Scientist: Which surface of the target, UPF0102 protein KT71_10337 from Gammaproteobacteria, does this antibody Fv cover?

The target sequence is: MVSGDDFEARSAALLKSYGLRILDTQYRCKAGEIDIIACDEHHLLFVEVRARRHRSHGGAAASVNRAKQCRIARCAAYFLNRHPQWCHLPCRFDVIAWEPGCAGQSFEARWIQAAFIT

The starting Fv is: VH: QVQLVQSGAEVKKPGASVKVSCKAFGYTFTSSNIHWVRQAPGQGLEWVGWIHPGSGETNYAQKFQGRVTMTRDTSISTAYMELSRLRSDDTAVYYCARLFPGEKLPQIWGQGTMVTVSS VL: DIQMTQSPSSVSASVGDRVTIACRASESFFYIVNWYQQRPGKAPQLLIYANKHLASGVPSRFSGSGSGTDFTLTINSLQPEDFATYYCQQKLFYPSTFGGGTKLEIK

Colleague: The light chain lies along a helical face, from target Arg66 to Cys87, and reaches a strand at Cys91 and Phe93. The heavy chain covers loops around target His42, His88 and Pro90. Binder residues carry H: or L: for heavy or light, target residues have no prefix, and numbering is sequential along each chain. All structures and outcomes here are computed predictions, not measurements.

Scientist: In the first trial, do L:S28V and L:F30L make the binder less sticky in the prediction?

Colleague: Yes, far less. L:Ser28 only grazes Arg66 and Cys70, while L:Phe30 rests against Cys70 and Arg74. The variant cannot be placed reliably. Losing the ring may matter, but the swaps are not separated, and the start remains the current lead.

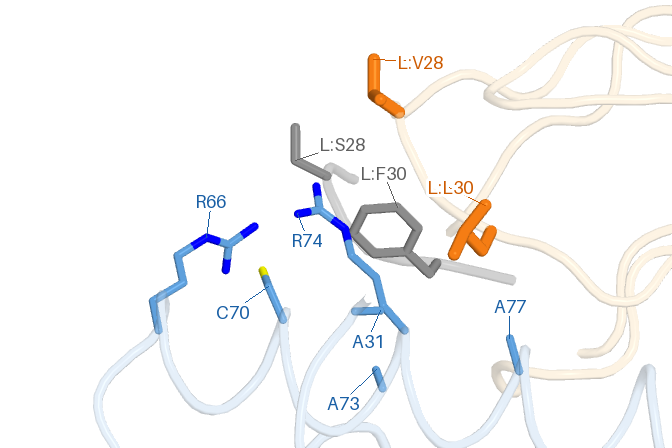
L:S28V and L:F30L near Arg66, Cys70 and Arg74, with old side chains gray, new ones orange and target residues blue. Each close-up shows one of several predicted models, with close polar atoms joined by dashes; some don't hold up in repeat predictions, and the text doesn't count them.

Scientist: Does L:L92Y reduce the predicted affinity?

Colleague: Yes, sharply. L:Leu92 in CDR-L3 sits against the strand at Cys91 and Phe93. Tyrosine gives no dependable pose, perhaps because it is too large and polar for that hydrophobic spot.

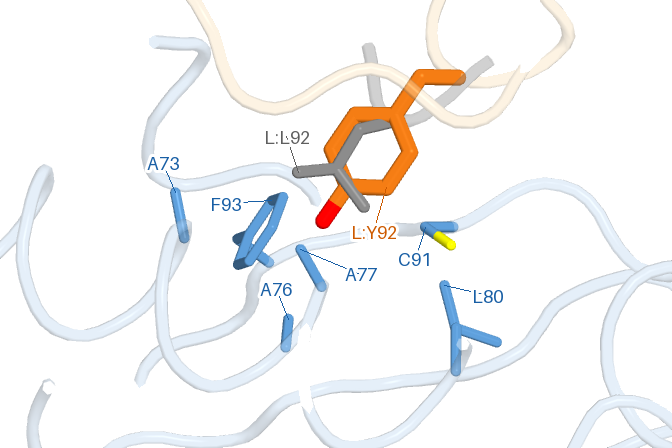
L:L92Y beside Leu80, Cys91 and Phe93.

Scientist: With L:F29R and L:F30L, does the modelled binder hold on any differently?

Colleague: Yes, it loses much of its hold. These CDR-L1 rings cover the helix from Arg66 to Arg74, and without them the binding position is uncertain. An arginine near Arg66 might be repelled, but the second swap could equally be responsible.

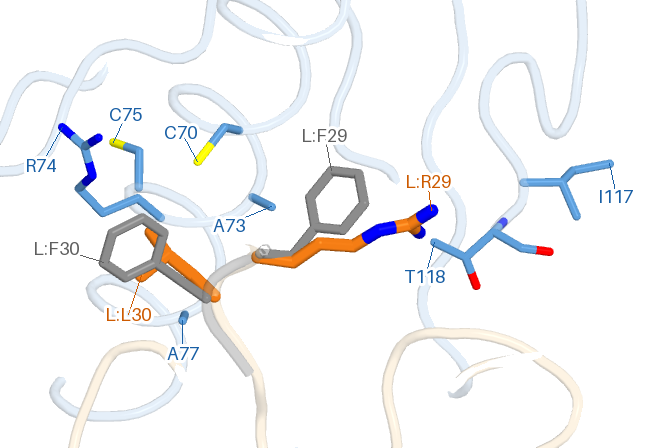
L:F29R and L:F30L laid onto the earlier pose, near Cys70, Ala73 and Arg74.

Scientist: Is the binder expected to be less sticky with L:H53I and L:Y94F?

Colleague: Yes, much less. L:His53 hydrogen-bonds to the Asn81 backbone and leans on Pro84, while L:Tyr94 meets Pro90. No clear pose emerges for the variant. Isoleucine cannot make that hydrogen bond, which may be part of the cost.

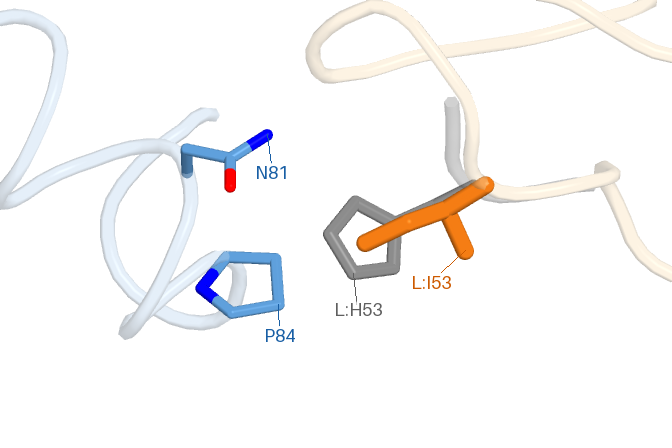
L:H53I laid onto the earlier pose, beside Asn81 and Pro84.

Scientist: Do H:N33Y and L:S96Y reduce the computed affinity?

Colleague: No, they raise it, and this becomes the current lead. H:Asn33 in CDR-H1 only brushes Pro90, whereas tyrosine lies against Pro90 and His42 and hydrogen-bonds to the His42 backbone. L:Tyr96 just reaches Pro90, where serine has no steady contact. A few light-chain contacts with Cys70 and Asn81 disappear. The longer reach of H:Tyr33 plausibly helps, though neither swap is tested alone.

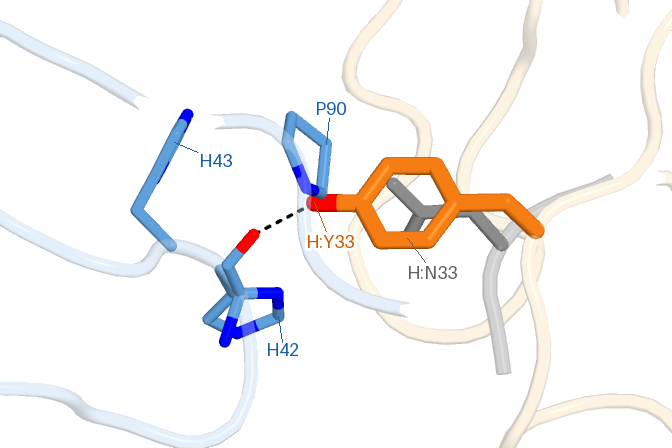
H:N33Y with His42, His43 and Pro90.

Scientist: If we swap in L:I32W and L:H53Y, does the predicted hold change?

Colleague: Yes, it weakens greatly. L:Ile32 fits against Ala77 and Leu80, and L:His53 bonds to the Asn81 backbone. Both replacements are bulkier and may crowd the helix, but there is no trustworthy pose to confirm that.

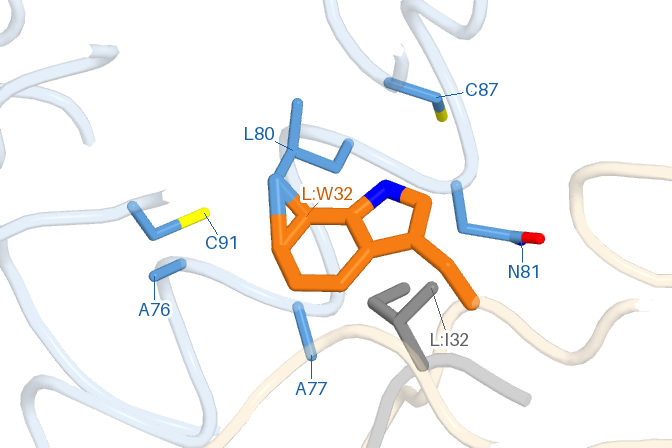
L:I32W among Ala77, Leu80 and Asn81.

Scientist: Does L:K91W make the modelled binder less sticky?

Colleague: Yes, less sticky. L:Lys91 in CDR-L3 hydrogen-bonds to the backbone of Cys87 and Leu89. Tryptophan instead presses against Leu80 and Cys87. Even with contacts gained elsewhere, that packing apparently cannot replace an amine suited to backbone carbonyls.

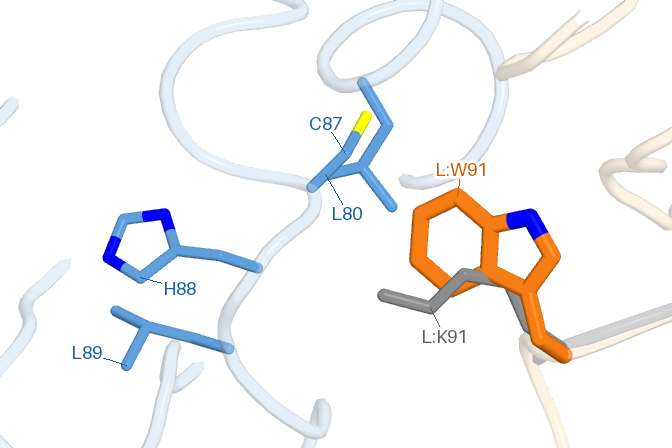
L:K91W near Leu80, Cys87 and Leu89.

Scientist: Do L:E27Y and L:N51H lower the expected affinity?

Colleague: Yes, by a lot. L:Glu27 forms a salt bridge with Arg66, which tyrosine hardly reaches. L:His51 gains a hydrogen bond to Asn81, which the original asparagine only skims. The lost charge pair probably outweighs that gain.

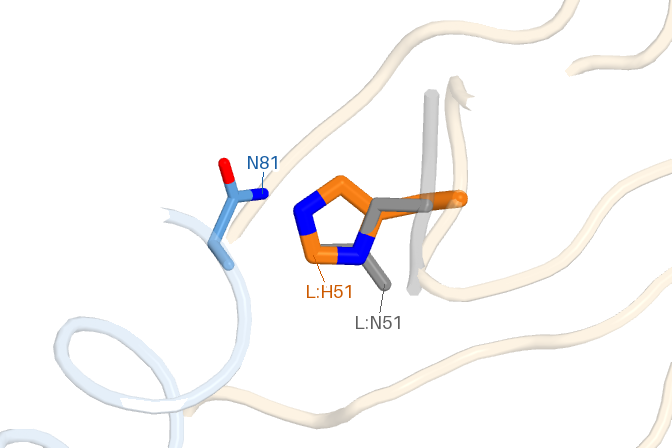
L:N51H next to Asn81.

Scientist: With L:F30N, is the binder predicted to hold on differently?

Colleague: Yes, far more weakly. In the current lead, L:Phe30 lies against Arg74, and asparagine leaves the pose unresolved. Together with both leucine variants, this suggests that the site favors a broad aromatic face.

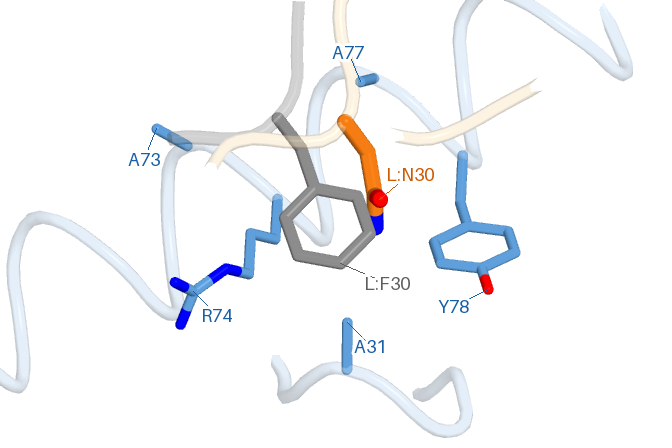
L:F30N near Ala73, Arg74 and Ala77.

Scientist: Does L:F29I leave the binder less sticky in the prediction?

Colleague: Yes, far less. L:Phe29 spreads over Arg66, Cys70 and Ala73, and the isoleucine variant has no convincing placement. Branching close to the backbone may suit this loop poorly.

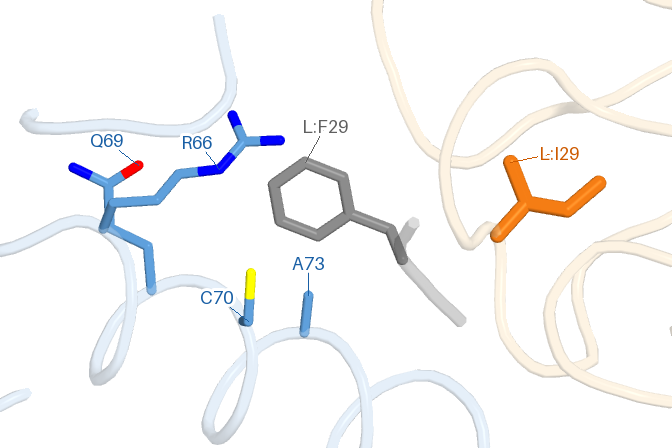
L:F29I laid onto the earlier pose, by Arg66, Cys70 and Ala73.

Scientist: Does H:F100Y reduce the computed affinity?

Colleague: Yes, steeply. Either ring at this CDR-H3 position contacts His88, although L:Phe29 loses touch with Arg66 in the variant. The contacts do not explain why one hydroxyl costs so much.

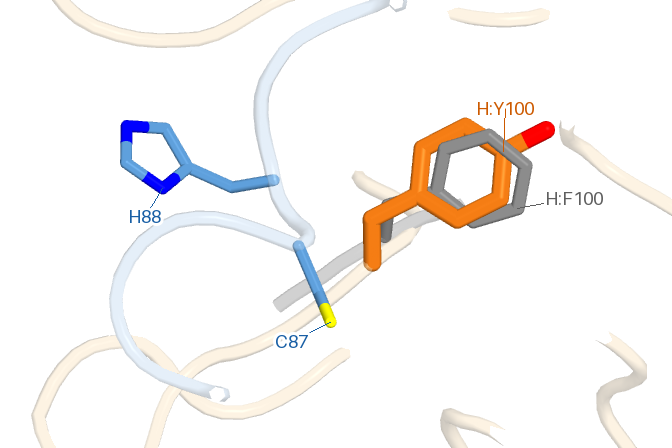
H:F100Y beside Cys87 and His88.

Scientist: If H:F100Y comes with L:F93Y, does the modelled hold differ from the current lead's?

Colleague: Yes, it loses hold, though less than with H:F100Y alone. The His88 contact persists, and L:Tyr93 keeps the phenylalanine's contact with Ile117 while adding Ala73. The L:Ser28 backbone also bonds to Arg74, so L:F93Y seems to compensate partly.

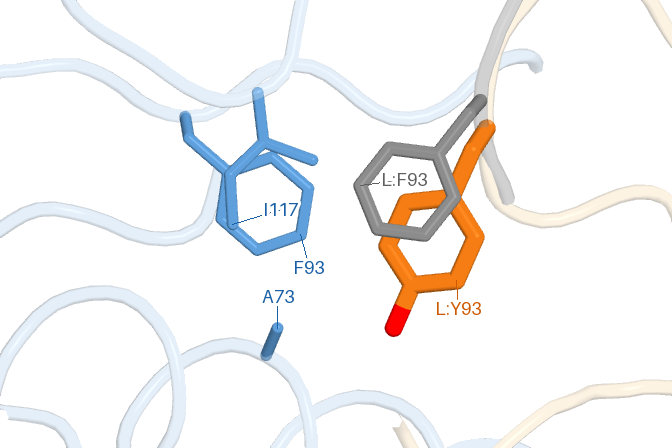
L:F93Y with target Ala73, Phe93 and Ile117.

Scientist: Are H:F100M and L:Y94F expected to make it less sticky?

Colleague: Yes, less sticky. Methionine still meets His88, and L:Phe94 settles onto Pro90, which the tyrosine now only grazes. L:Phe29 again loses Arg66. His88 may prefer a flat phenyl ring, but either swap could carry the cost.

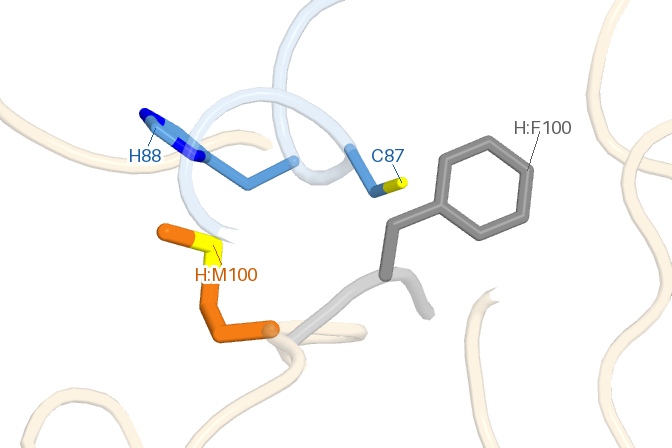
H:F100M beside Cys87 and His88.

Scientist: Do H:G102D and L:K52S reduce the predicted affinity?

Colleague: No, they raise it, and both join the current lead. H:Asp102 rests against His88, which glycine scarcely reaches. In CDR-L2, L:Ser52 turns lysine's glancing contact with Asn81 into a hydrogen bond, and L:Ile32 regains Asn81. Short polar side chains seem to suit these polar partners, though the credit cannot be divided.

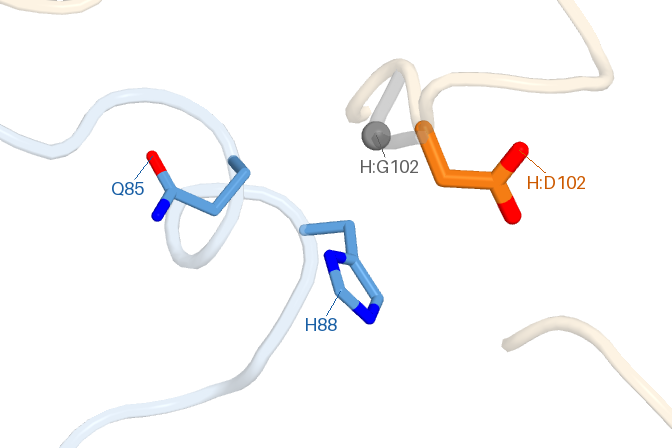
H:G102D near Gln85 and His88.

Scientist: If we swap in L:F29N, does the computed hold change?

Colleague: Yes, it holds on better, making this the current lead. Asparagine only skims the helix that phenylalanine covers, but the L:Ser28 backbone now hydrogen-bonds to Arg66, and L:Phe30 gains Ala73. A small polar residue may let its neighbors settle in a way that isoleucine does not, although that swap is made in an earlier lead.

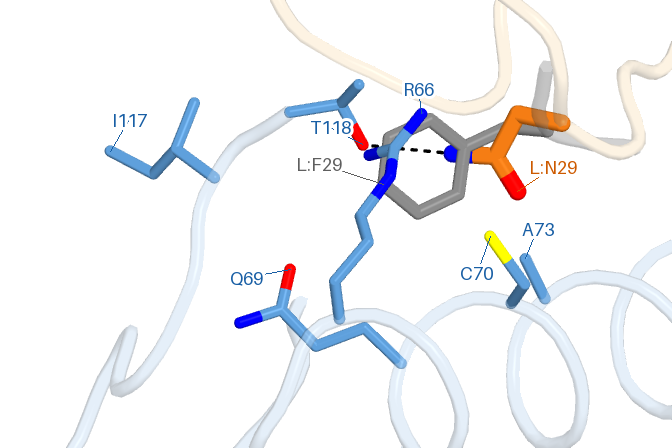
L:F29N by Arg66, Cys70 and Ala73.

Scientist: With H:Y33M and L:Y31F, is the modelled binder less sticky?

Colleague: No, about equally sticky, so the current lead stays. Methionine keeps the packing against His42 and Pro90 without the backbone hydrogen bond, while H:Trp50 and H:His52 gain contacts along Glu41 to His43. Either ring at L:31 just brushes Ala77. That hydrogen bond therefore appears replaceable.

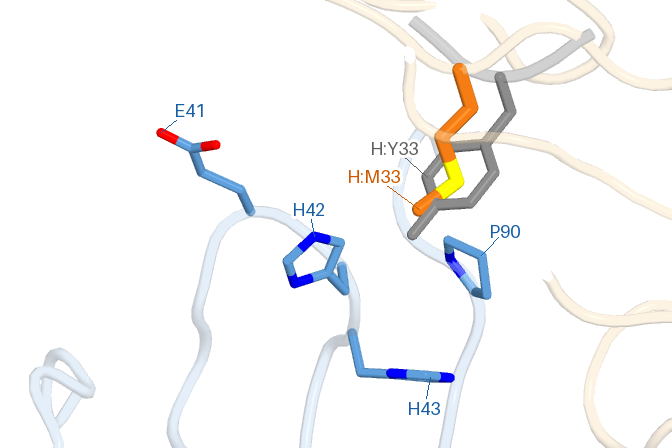
H:Y33M with Glu41, His42, His43 and Pro90.

Scientist: Which design is best overall?

Colleague: The one carrying H:N33Y, H:G102D, L:F29N, L:K52S and L:S96Y. It is predicted to bind far better than the start, with moderate confidence in its interface.

Its sequence is: VH: QVQLVQSGAEVKKPGASVKVSCKAFGYTFTSSYIHWVRQAPGQGLEWVGWIHPGSGETNYAQKFQGRVTMTRDTSISTAYMELSRLRSDDTAVYYCARLFPDEKLPQIWGQGTMVTVSS VL: DIQMTQSPSSVSASVGDRVTIACRASESNFYIVNWYQQRPGKAPQLLIYANSHLASGVPSRFSGSGSGTDFTLTINSLQPEDFATYYCQQKLFYPYTFGGGTKLEIK

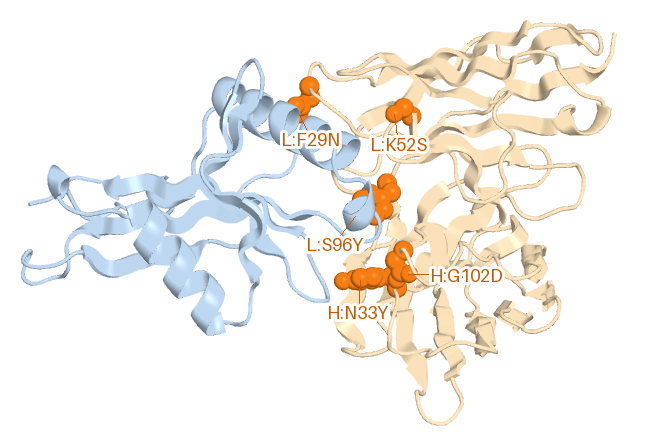
The final complex, with the target pale blue, the binder pale orange and side chains that differ from the start as orange spheres.

Scientist: So what does this target want from a binder?

Colleague: Along the helical face, the predictions favor an aromatic ring at L:30 against Arg74 and a small polar asparagine at L:29. Paired swaps more tentatively support an acid at L:27 near Arg66, isoleucine at L:32, and hydrogen bonds to Asn81 from L:Ser52 and L:His53. Further on, they favor L:Lys91 bonding to the target backbone and a compact leucine at L:92 against the strand.

At the loops, they favor phenylalanine at H:100 on His88, possibly helped by H:Asp102, and a side chain at H:33 long enough to span His42 and Pro90. They argue against bulky aromatics at L:91 and L:92, isoleucine at L:29, a hydroxyl on the H:100 ring, and giving up the ring at L:30.